# Substitutions in a minibinder against a polymerase beta nucleotidyltransferase domain protein

The target is a polymerase beta nucleotidyltransferase domain-containing protein from Pseudomonadota.

Target sequence: MDTALSVSRYHPSDADIVALLSREVCGLSAVYRYGSAGGPYERADSDIDLAILADHALSHEQRLDLMTRLAKATCRDIDLNDLRTLPLTLRVQIVMEGVRLYARDRTAAELYDTHTLSDYVRLNEERAGILADVRARGSIYG

Starting binder sequence: MSREERIKERMKRVAKLMLEFLQSQENPDPPAIKAAELLIRIADEIEPPVLIEKMGTIFEELESQNPDDPKVKEIRELFEEVVEEAAQ

Modelled complex:
């Protein structure tokens, strides 16, 4: 029975986070939690790192207001990011190691995860080709 | 079964072969494995051109890492057959 694994991915604040974001963010498409929250090294005072996908980018003011309100609701420091603005390597980390707390359309969210992973796969292929060329020539510069 | 459903079933079969090959590697690539797994899970719910595009990206990695592997050549042939069918 995998009940223990399901429980280990759960964070007590997840429901409150999803409820608040669903209510306040117009066009919310997905919410991810990542970092140490819900993981084996979580501390009581650990930050909660969140990334969201929505129809429109959050303004700076919206982001700060949501972070403050989420922190009040969870009694934890909140880092809230727009998934589209994060570097590819962090987006891959979120897909691989984080947990998707909410999806308006599961298929669309999973396709977005696939796009992220595909972009990373393509980047590694390009990097591998560069390394093979370096080995053939003896160095990038000669 | 409809033409679209047939294409999706053939693509899922190719994606499973890709996944099996990726999982069999001495140094597996977890993001590529997860991408293949996700594509298989959503294949029936997305348009064939999108599915083909994303599978092609994973397959290009397979080829770059294993250019002469007989299994990869077999997968390429099957993938190209489905792409050709989808273009008709």
């Amino acid at each position: 029975m995998d009940t223990a694994l399901s429980v280990s991915r759960y964070h007590p604040s997840d429901a409150d986070i999803v409820a608040l974001l669903s209510r306040e963010v117009c066009g919310l498409s997905a919410v991810y939690r990542y970092g140490s929250a819900g993981g084996p090294y979580e501390r009581a005072d650990s930050d909660i790192d969140l990334a969201i996908l929505a129809d429109h980018a959050l303004s700076h003011e919206q982001r700060l207001d949501l972070m403050t309100r989420l922190a009040k609701a969870t009694c934890r420091d909140i880092d809230l990011n727009d998934l589209r603005t994060l570097p590819l390597t962090l987006r891959v980390q979120i897909v691989m190691e984080g947990v998707r707390l909410y999806a308006r359309d599961r298929t669309a969210a999973e396709l977005y995860d696939t796009h992220t992973l595909s972009d990373y796969v393509r980047l590694n292929e390009e990097r591998a080709g560069i390394l093979a060329d370096v080995r053939a020539r003896g160095s990038i510069y000669g | 079964m409809s033409r679209e459903e047939r294409i999706k079933e053939r693509m899922k079969r190719v994606a499973k072969l890709m996944l099996e090959f990726l999982q069999s590697q001495e140094n597996p690539d977890p993001p590529a494995i997860k991408a293949a797994e996700l594509l298989i899970r959503i294949a029936d719910e997305i348009e064939p051109p999108v599915l083909i595009e994303k599978m092609g990206t994973i397959f290009e990695e397979l080829e770059s890492q294993n250019p002469d592997d007989p299994k990869v050549k077999e997968i390429r042939e099957l993938f190209e057959e489905v792409v050709e069918e989808a273009a008709q």

All structures here are predicted, and every binding outcome is computed from them rather than measured.

## Trial 1: E45T

E45T, in the binder's second helix, is predicted to weaken binding relative to the starting design, our first template. Like glutamate, threonine touches and hydrogen-bonds to the target's Thr107, so the local contacts do not explain the drop. Farther away, binder Ser64 loses touch with target Glu125.

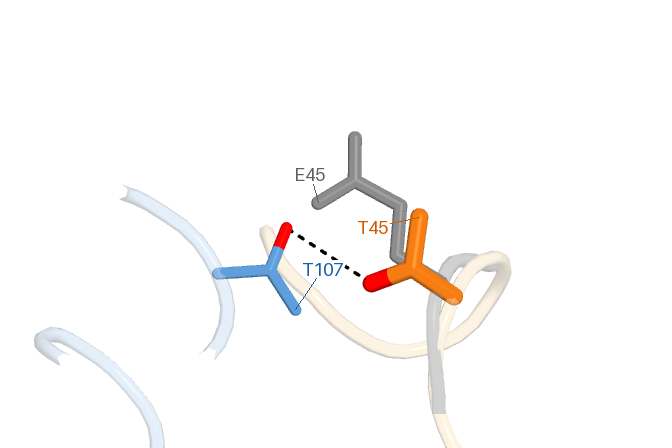
E45T beside target Thr107, with the old side chain in gray, the new one in orange and target residues in blue. Each close-up shows one of several predicted models, with close polar atoms joined by dashes; the text follows the consensus of the predictions, so the two can differ.

## Trial 2: E53Y

With E53Y in the third helix, predicted binding is sharply reduced. Glu53 has no steady contact with the target, and the tyrosine only grazes target Arg122, while the binder's Ser64 again leaves Glu125. The ring may add bulk without finding a surface to settle against. The template stays.

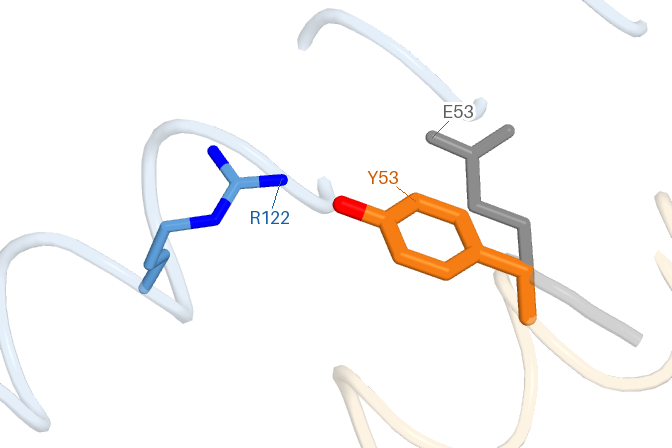
E53Y and target Arg122.

## Trial 3: E61D

E61D leaves predicted binding essentially unchanged and is not adopted. Both acidic side chains rest against target Val121 from the third helix, suggesting that this contact does not need glutamate's extra length.

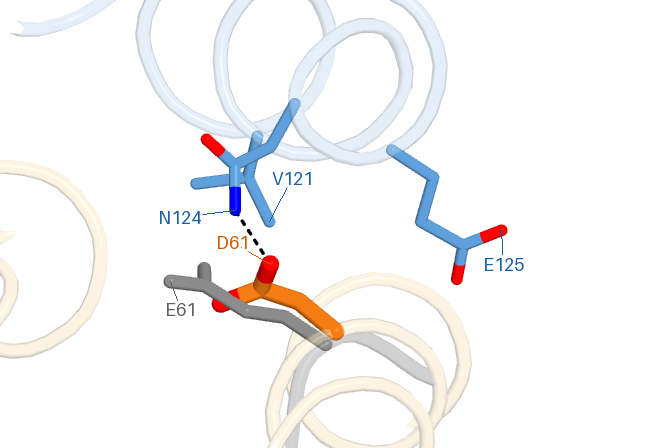
E61D with target Val121, Asn124 and Glu125.

## Trial 4: I42E

The I42E variant scores far below the template. Ile42, on the second helix, lies against the target's Glu110 and Leu111. The variant cannot be placed reliably on the target, so its contacts are unknown. A plausible inference is that a negative charge is a poor replacement for a hydrophobic side chain between a leucine and another acid.

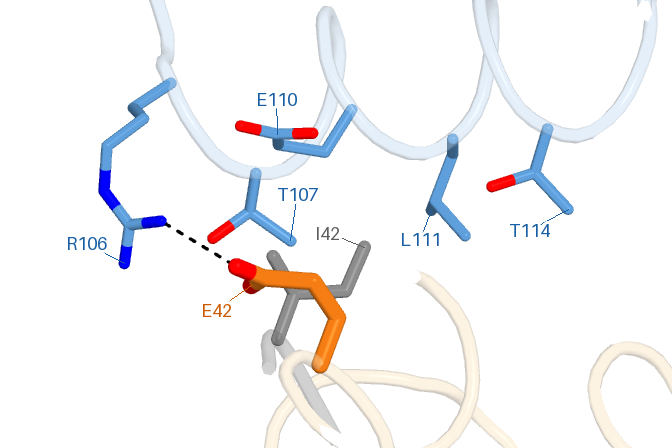
I42E with target Arg106, Thr107, Glu110, Leu111 and Thr114.

## Trial 5: E45D and E60N

Together, E45D and E60N are predicted to weaken binding. Asp45 still touches target Thr107 but loses the hydrogen bond. On the third helix, Asn60 removes a negative charge close to target Glu125 and makes only faint contact with it. Relieving that repulsion should help in principle, but the pair is a net loss, and neither substitution is kept.

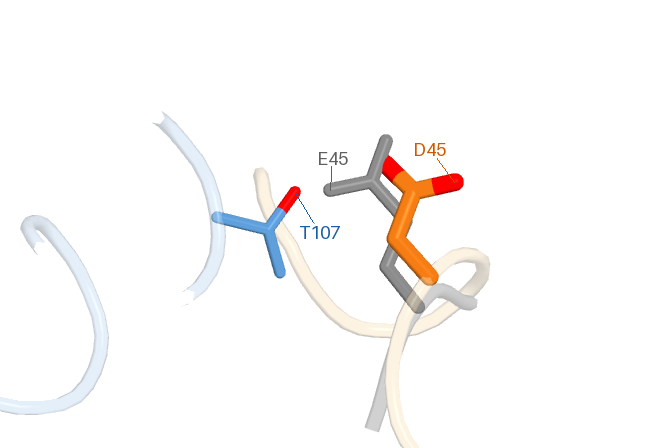
E45D next to target Thr107.

## Trial 6: I46Y and T57W

The design carrying I46Y and T57W is predicted to bind much more weakly. In the loop after the second helix, Tyr46 keeps isoleucine's contact with target Leu111, adds Thr107 and hydrogen-bonds to the backbone of Ala108. On the third helix, Trp57 spreads over target Ser118, Asp119 and Arg122, but gives up threonine's hydrogen bond to Arg122.

Binder Lys34 and Leu38 gain contacts too, so a longer contact list is no guarantee of a better prediction. Either ring might be too bulky, and both are dropped.

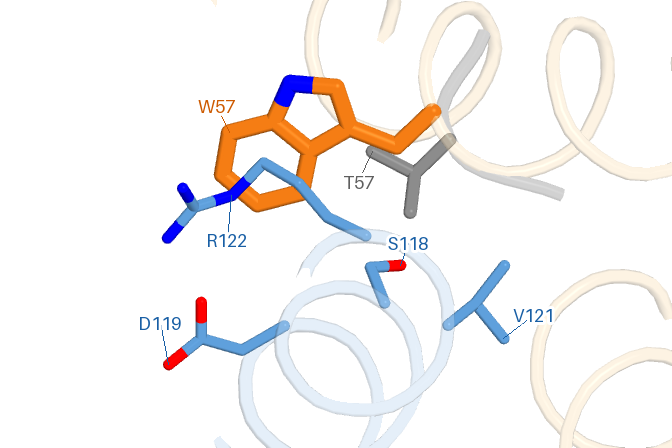
T57W among target Ser118, Asp119, Val121 and Arg122.

## Trial 7: L39I and I42F

Predicted binding falls steeply with L39I and I42F. In the template, these second-helix positions cover the target's Thr114, Glu110 and Leu111; the variant yields no trustworthy binding arrangement. Both replacements are hydrophobic, which suggests that shape also matters here, though the fault could lie with either.

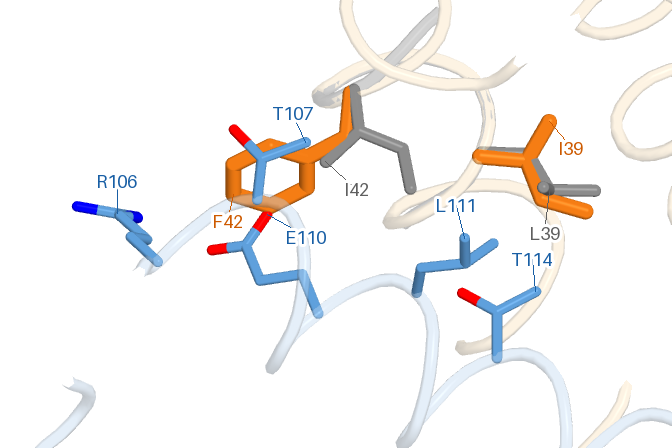
I42F and L39I laid onto the earlier design's pose, with target Arg106, Thr107, Glu110, Leu111 and Thr114.

## Trial 8: E45L

E45L scores far below the template. Leucine stays against target Thr107 but cannot make glutamate's side-chain hydrogen bond, and binder Ser64 loses target Glu125. The missing bond cannot be the whole story at this position, since Thr45 keeps it and also falls short. The starting design remains the template.

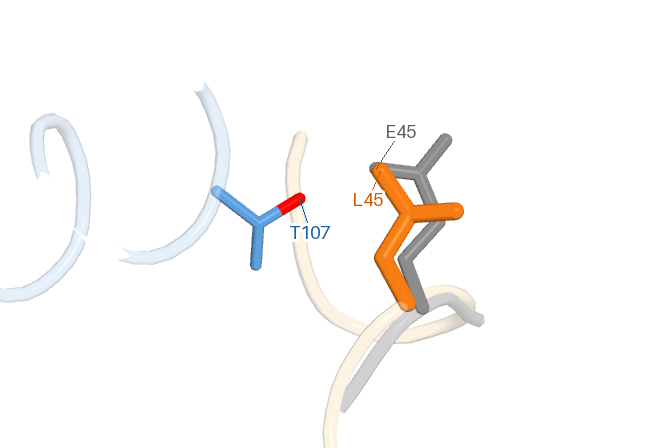
E45L near target Thr107, with the old binder laid onto the new pose.

## Trial 9: A35I and E61H

The combination of A35I and E61H is predicted to strengthen binding. On the second helix, Ala35 touches only target Leu117, whereas the larger isoleucine reaches Ser118 too. His61 retains the contact with target Val121 and adds Glu125. Elsewhere, binder Leu38 picks up target Glu110, while Ser64 lets go of Glu125.

Isoleucine may fill space that alanine leaves open, and histidine removes a negative charge from an acidic neighborhood. Their contributions cannot be separated, and both enter the new template.

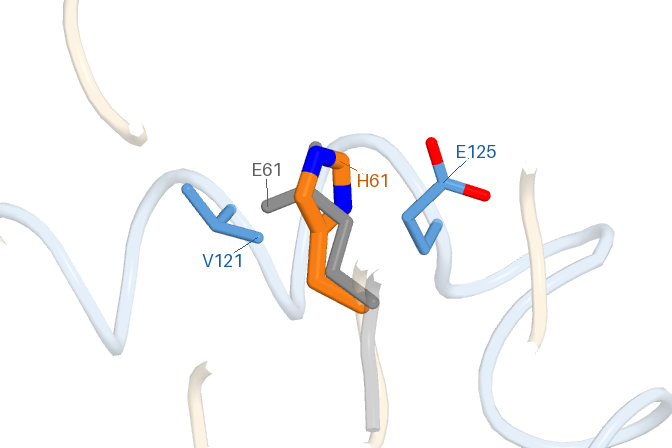
E61H with target Val121 and Glu125, the old binder laid onto the new pose.

## Trial 10: K54H

Adding K54H to the third helix improves predicted binding. In the current template, Lys54 leans on target Leu111. Histidine instead sits against Thr114 and His115 and hydrogen-bonds to His115 and Ser118. Binder Ile35 also gains target Val121, and Thr57 gains Ser118 and Val121.

A compact ring that can both donate and accept hydrogen bonds seems well matched to this polar patch, and may help seat its neighbors. His54 joins the template.

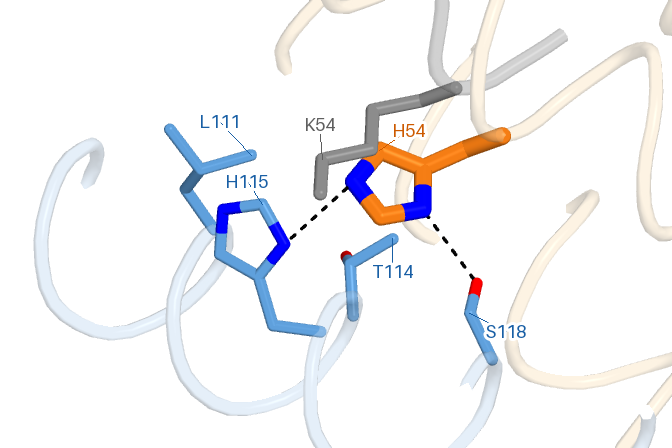
K54H with target Leu111, Thr114, His115 and Ser118.

## Trial 11: L39E and I42H

L39E with I42H is predicted to weaken binding greatly. Glu39 scarcely reaches target Thr114, which leucine covers. His42 keeps touching target Thr107 and Glu110 and forms a hydrogen bond to the latter, but loses Leu111. Binder Ile35, Leu38 and Arg41 each lose a contact as well.

New hydrogen bonds, including one from binder Thr57 to target Ser118, apparently cannot make up for the lost hydrophobic fit. The pair is discarded.

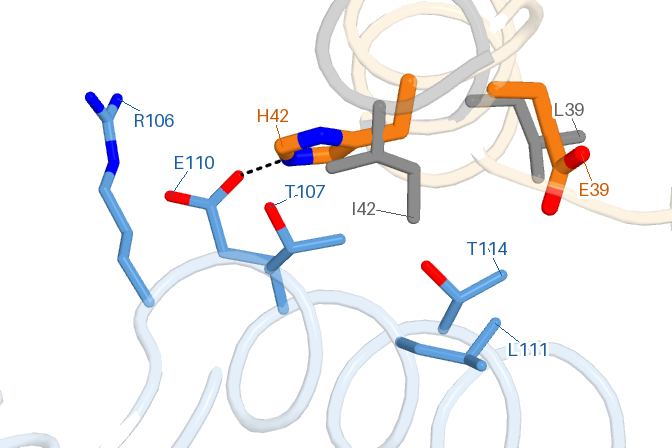
I42H and L39E with target Arg106, Thr107, Glu110, Leu111 and Thr114.

## Trial 12: E45W

E45W scores about level with the template and is not retained. Here Glu45 forms a salt bridge with target Arg106 as well as its hydrogen bond to Thr107. Tryptophan loses both and simply rests on Thr107. The contacts do not explain why it is tolerated when leucine was not, although the two were tested in different templates.

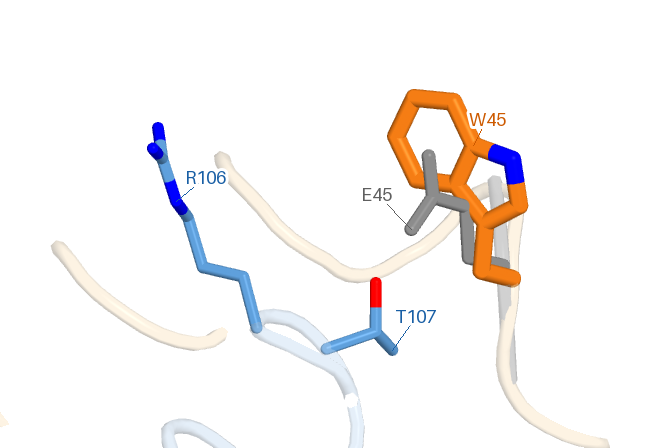
E45W beside target Arg106 and Thr107.

## Trial 13: T57I

Predicted binding holds steady with T57I. Isoleucine, branched near the backbone like threonine, preserves the contacts with target Ser118 and Val121 but drops the hydrogen bond to Arg122. That bond appears dispensable when a compact side chain fills the site. The template keeps Thr57.

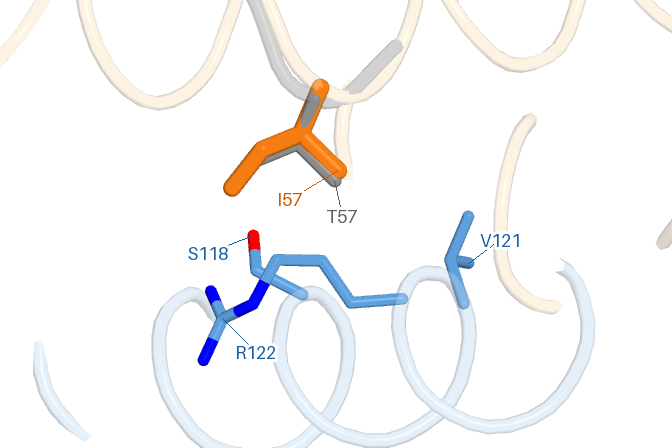
T57I with target Ser118, Val121 and Arg122.

## Trial 14: I46F and H61N

With I46F and H61N, the binder is predicted to bind far more weakly. Ile46 only brushes target Thr107 and Leu111, whereas phenylalanine settles on Leu111. Asn61 stays on target Val121 but lacks the hydrogen bond that His61 makes to Glu125 in this template.

Binder Leu38, Leu39 and Arg41 each lose a contact, hinting at a disturbed second helix. Either substitution could be responsible, and neither is carried forward.

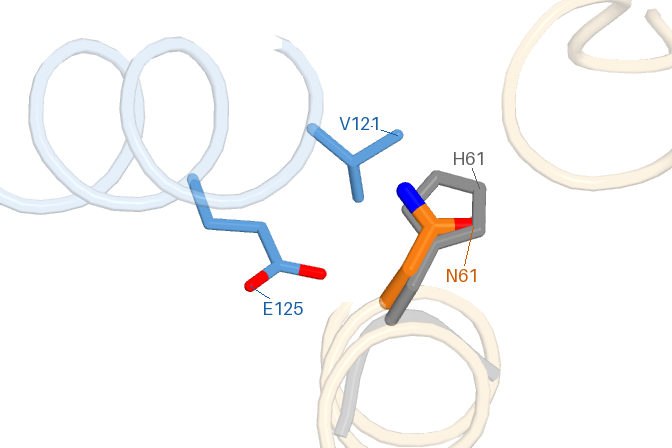
H61N with target Val121 and Glu125.

## Trial 15: L38T and S64K

L38T and S64K together make little difference to predicted binding. Leu38 spans target Glu110, Asp113 and Thr114, while the smaller threonine reaches only Glu110. Lys64 trades serine's hydrogen bond to target Glu125 for a glancing contact. Binder Ile35 and Leu39 also lose contacts, and Lys34 gains target Val95. The level result is not evident from these mostly lost contacts, and the template stands.

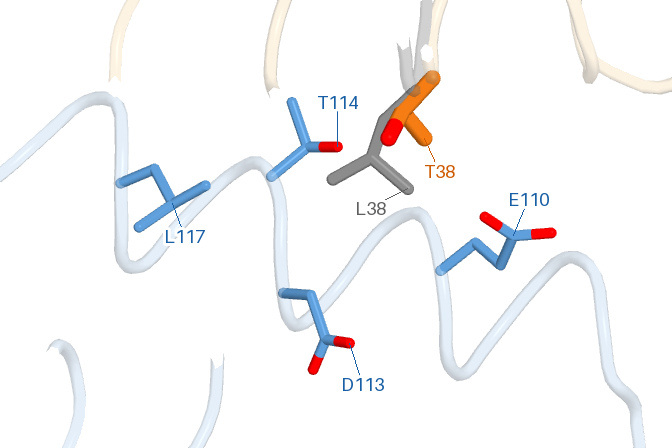
L38T with target Glu110, Asp113, Thr114 and Leu117.

## Trial 16: L39M

The L39M variant scores on a par with the template, so leucine stays. Methionine maintains the contact with target Thr114, although binder Leu38 slips off Asp113. A flexible hydrophobic chain of similar size seems able to do leucine's job.

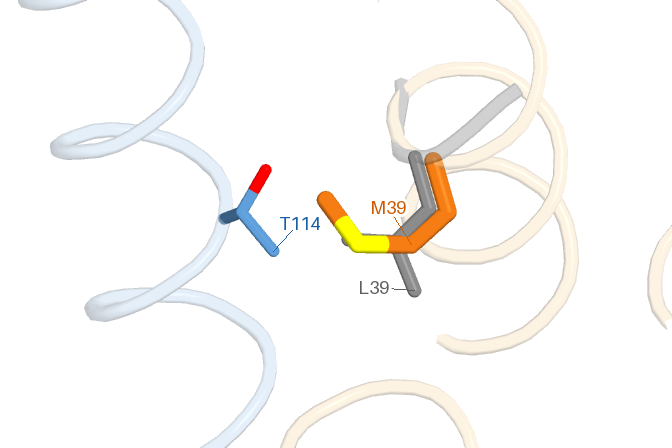
L39M against target Thr114.

## Trial 17: K34R and R41K

Predicted binding is unchanged by K34R and R41K, both on the second helix. Arg34 lies on target Met96 and Leu117 just as lysine does. Lys41 preserves the salt bridge to target Glu110 and remains near the like-charged Arg106. Either long, basic side chain appears to serve, and the swap is not adopted.

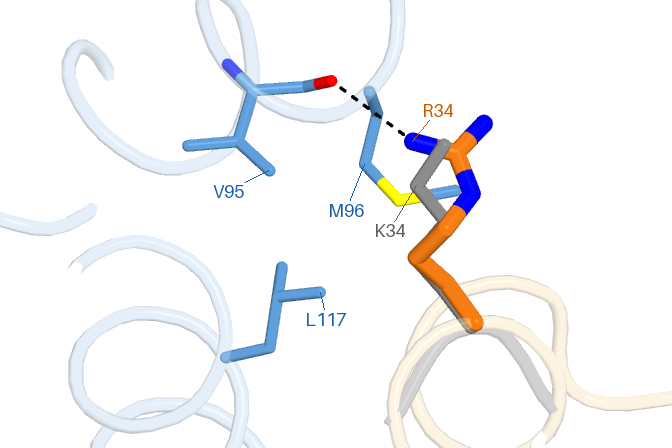
K34R with target Val95, Met96 and Leu117.

## Trial 18: P31K and V50H

P31K paired with V50H scores about the same as the template. Early in the second helix, Pro31 touches target Tyr120, and the longer lysine extends to Val92 and Met96 as well. On the third helix, His50 meets target Leu111 as valine does. The extra reach brings no net gain, and the pair is set aside.

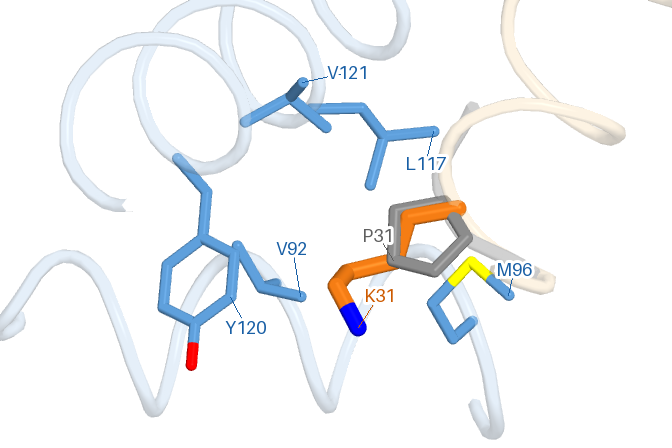
P31K with target Val92, Met96, Leu117, Tyr120 and Val121.

## Trial 19: P31Y and V50D

P31Y and V50D leave predicted binding about where it was. Tyr31 adds target Val92 and Met96 to proline's contact with Tyr120, and Asp50 keeps valine's contact with Leu111. Both positions look permissive, though opposing effects within a pair could cancel. The template is retained.

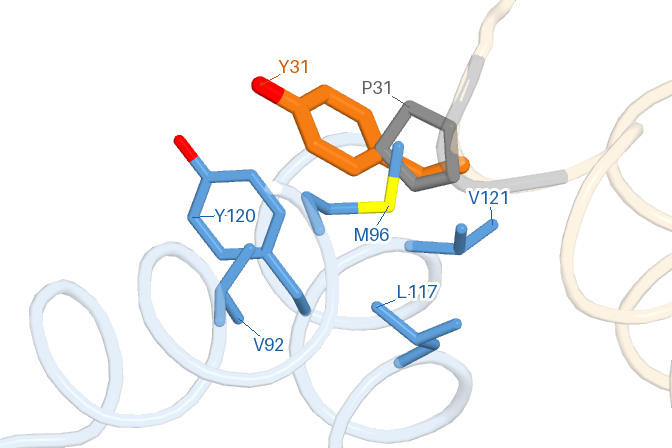
P31Y with target Val92, Met96, Leu117, Tyr120 and Val121.

## The resulting design

The best design overall is the template from trial 10, carrying A35I, K54H and E61H. It is predicted to bind much more tightly than the starting design, with a confidently modelled interface.

Final binder sequence: MSREERIKERMKRVAKLMLEFLQSQENPDPPAIKIAELLIRIADEIEPPVLIEHMGTIFEHLESQNPDDPKVKEIRELFEEVVEEAAQ

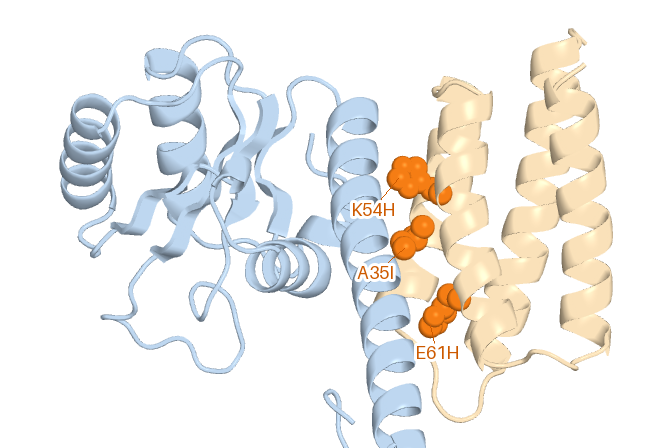
The whole final complex, with the target in pale blue, the binder in pale orange and side chains that differ from the start as orange spheres.

## What this target wants from a binder

The predictions favor two binder helices laid along the target's helical stretch from Arg106 to Glu125. On the second helix, they favor aliphatic side chains: Ile35 against target Leu117, Ser118 and Val121, leucine or methionine at 39 against Thr114, and Ile42 against Thr107, Glu110 and Leu111. Every variant replacing Ile42 scores far lower, although only I42E tests it alone. Around these, long basic residues suit binder positions 34 and 41, the latter pairing with target Glu110. Glutamate is a sound choice at 45, by target Arg106 and Thr107, where only tryptophan matches it.

On the third helix, the clearest preference is for His54, hydrogen-bonded to target His115 and Ser118. A compact threonine or isoleucine fits at 57. His61, beside target Val121 and Glu125, is favored too, though its gain is shared with Ile35. Binder positions 31, 38, 50 and 64 appear more forgiving in the pairs tested.

The predictions argue against an acid at binder position 42, tyrosine at 53, and threonine or leucine at 45. Aromatic rings at 42 or 46, tryptophan at 57, glutamate at 39 and aspartate at 45 also warrant caution, though that evidence comes only from paired substitutions.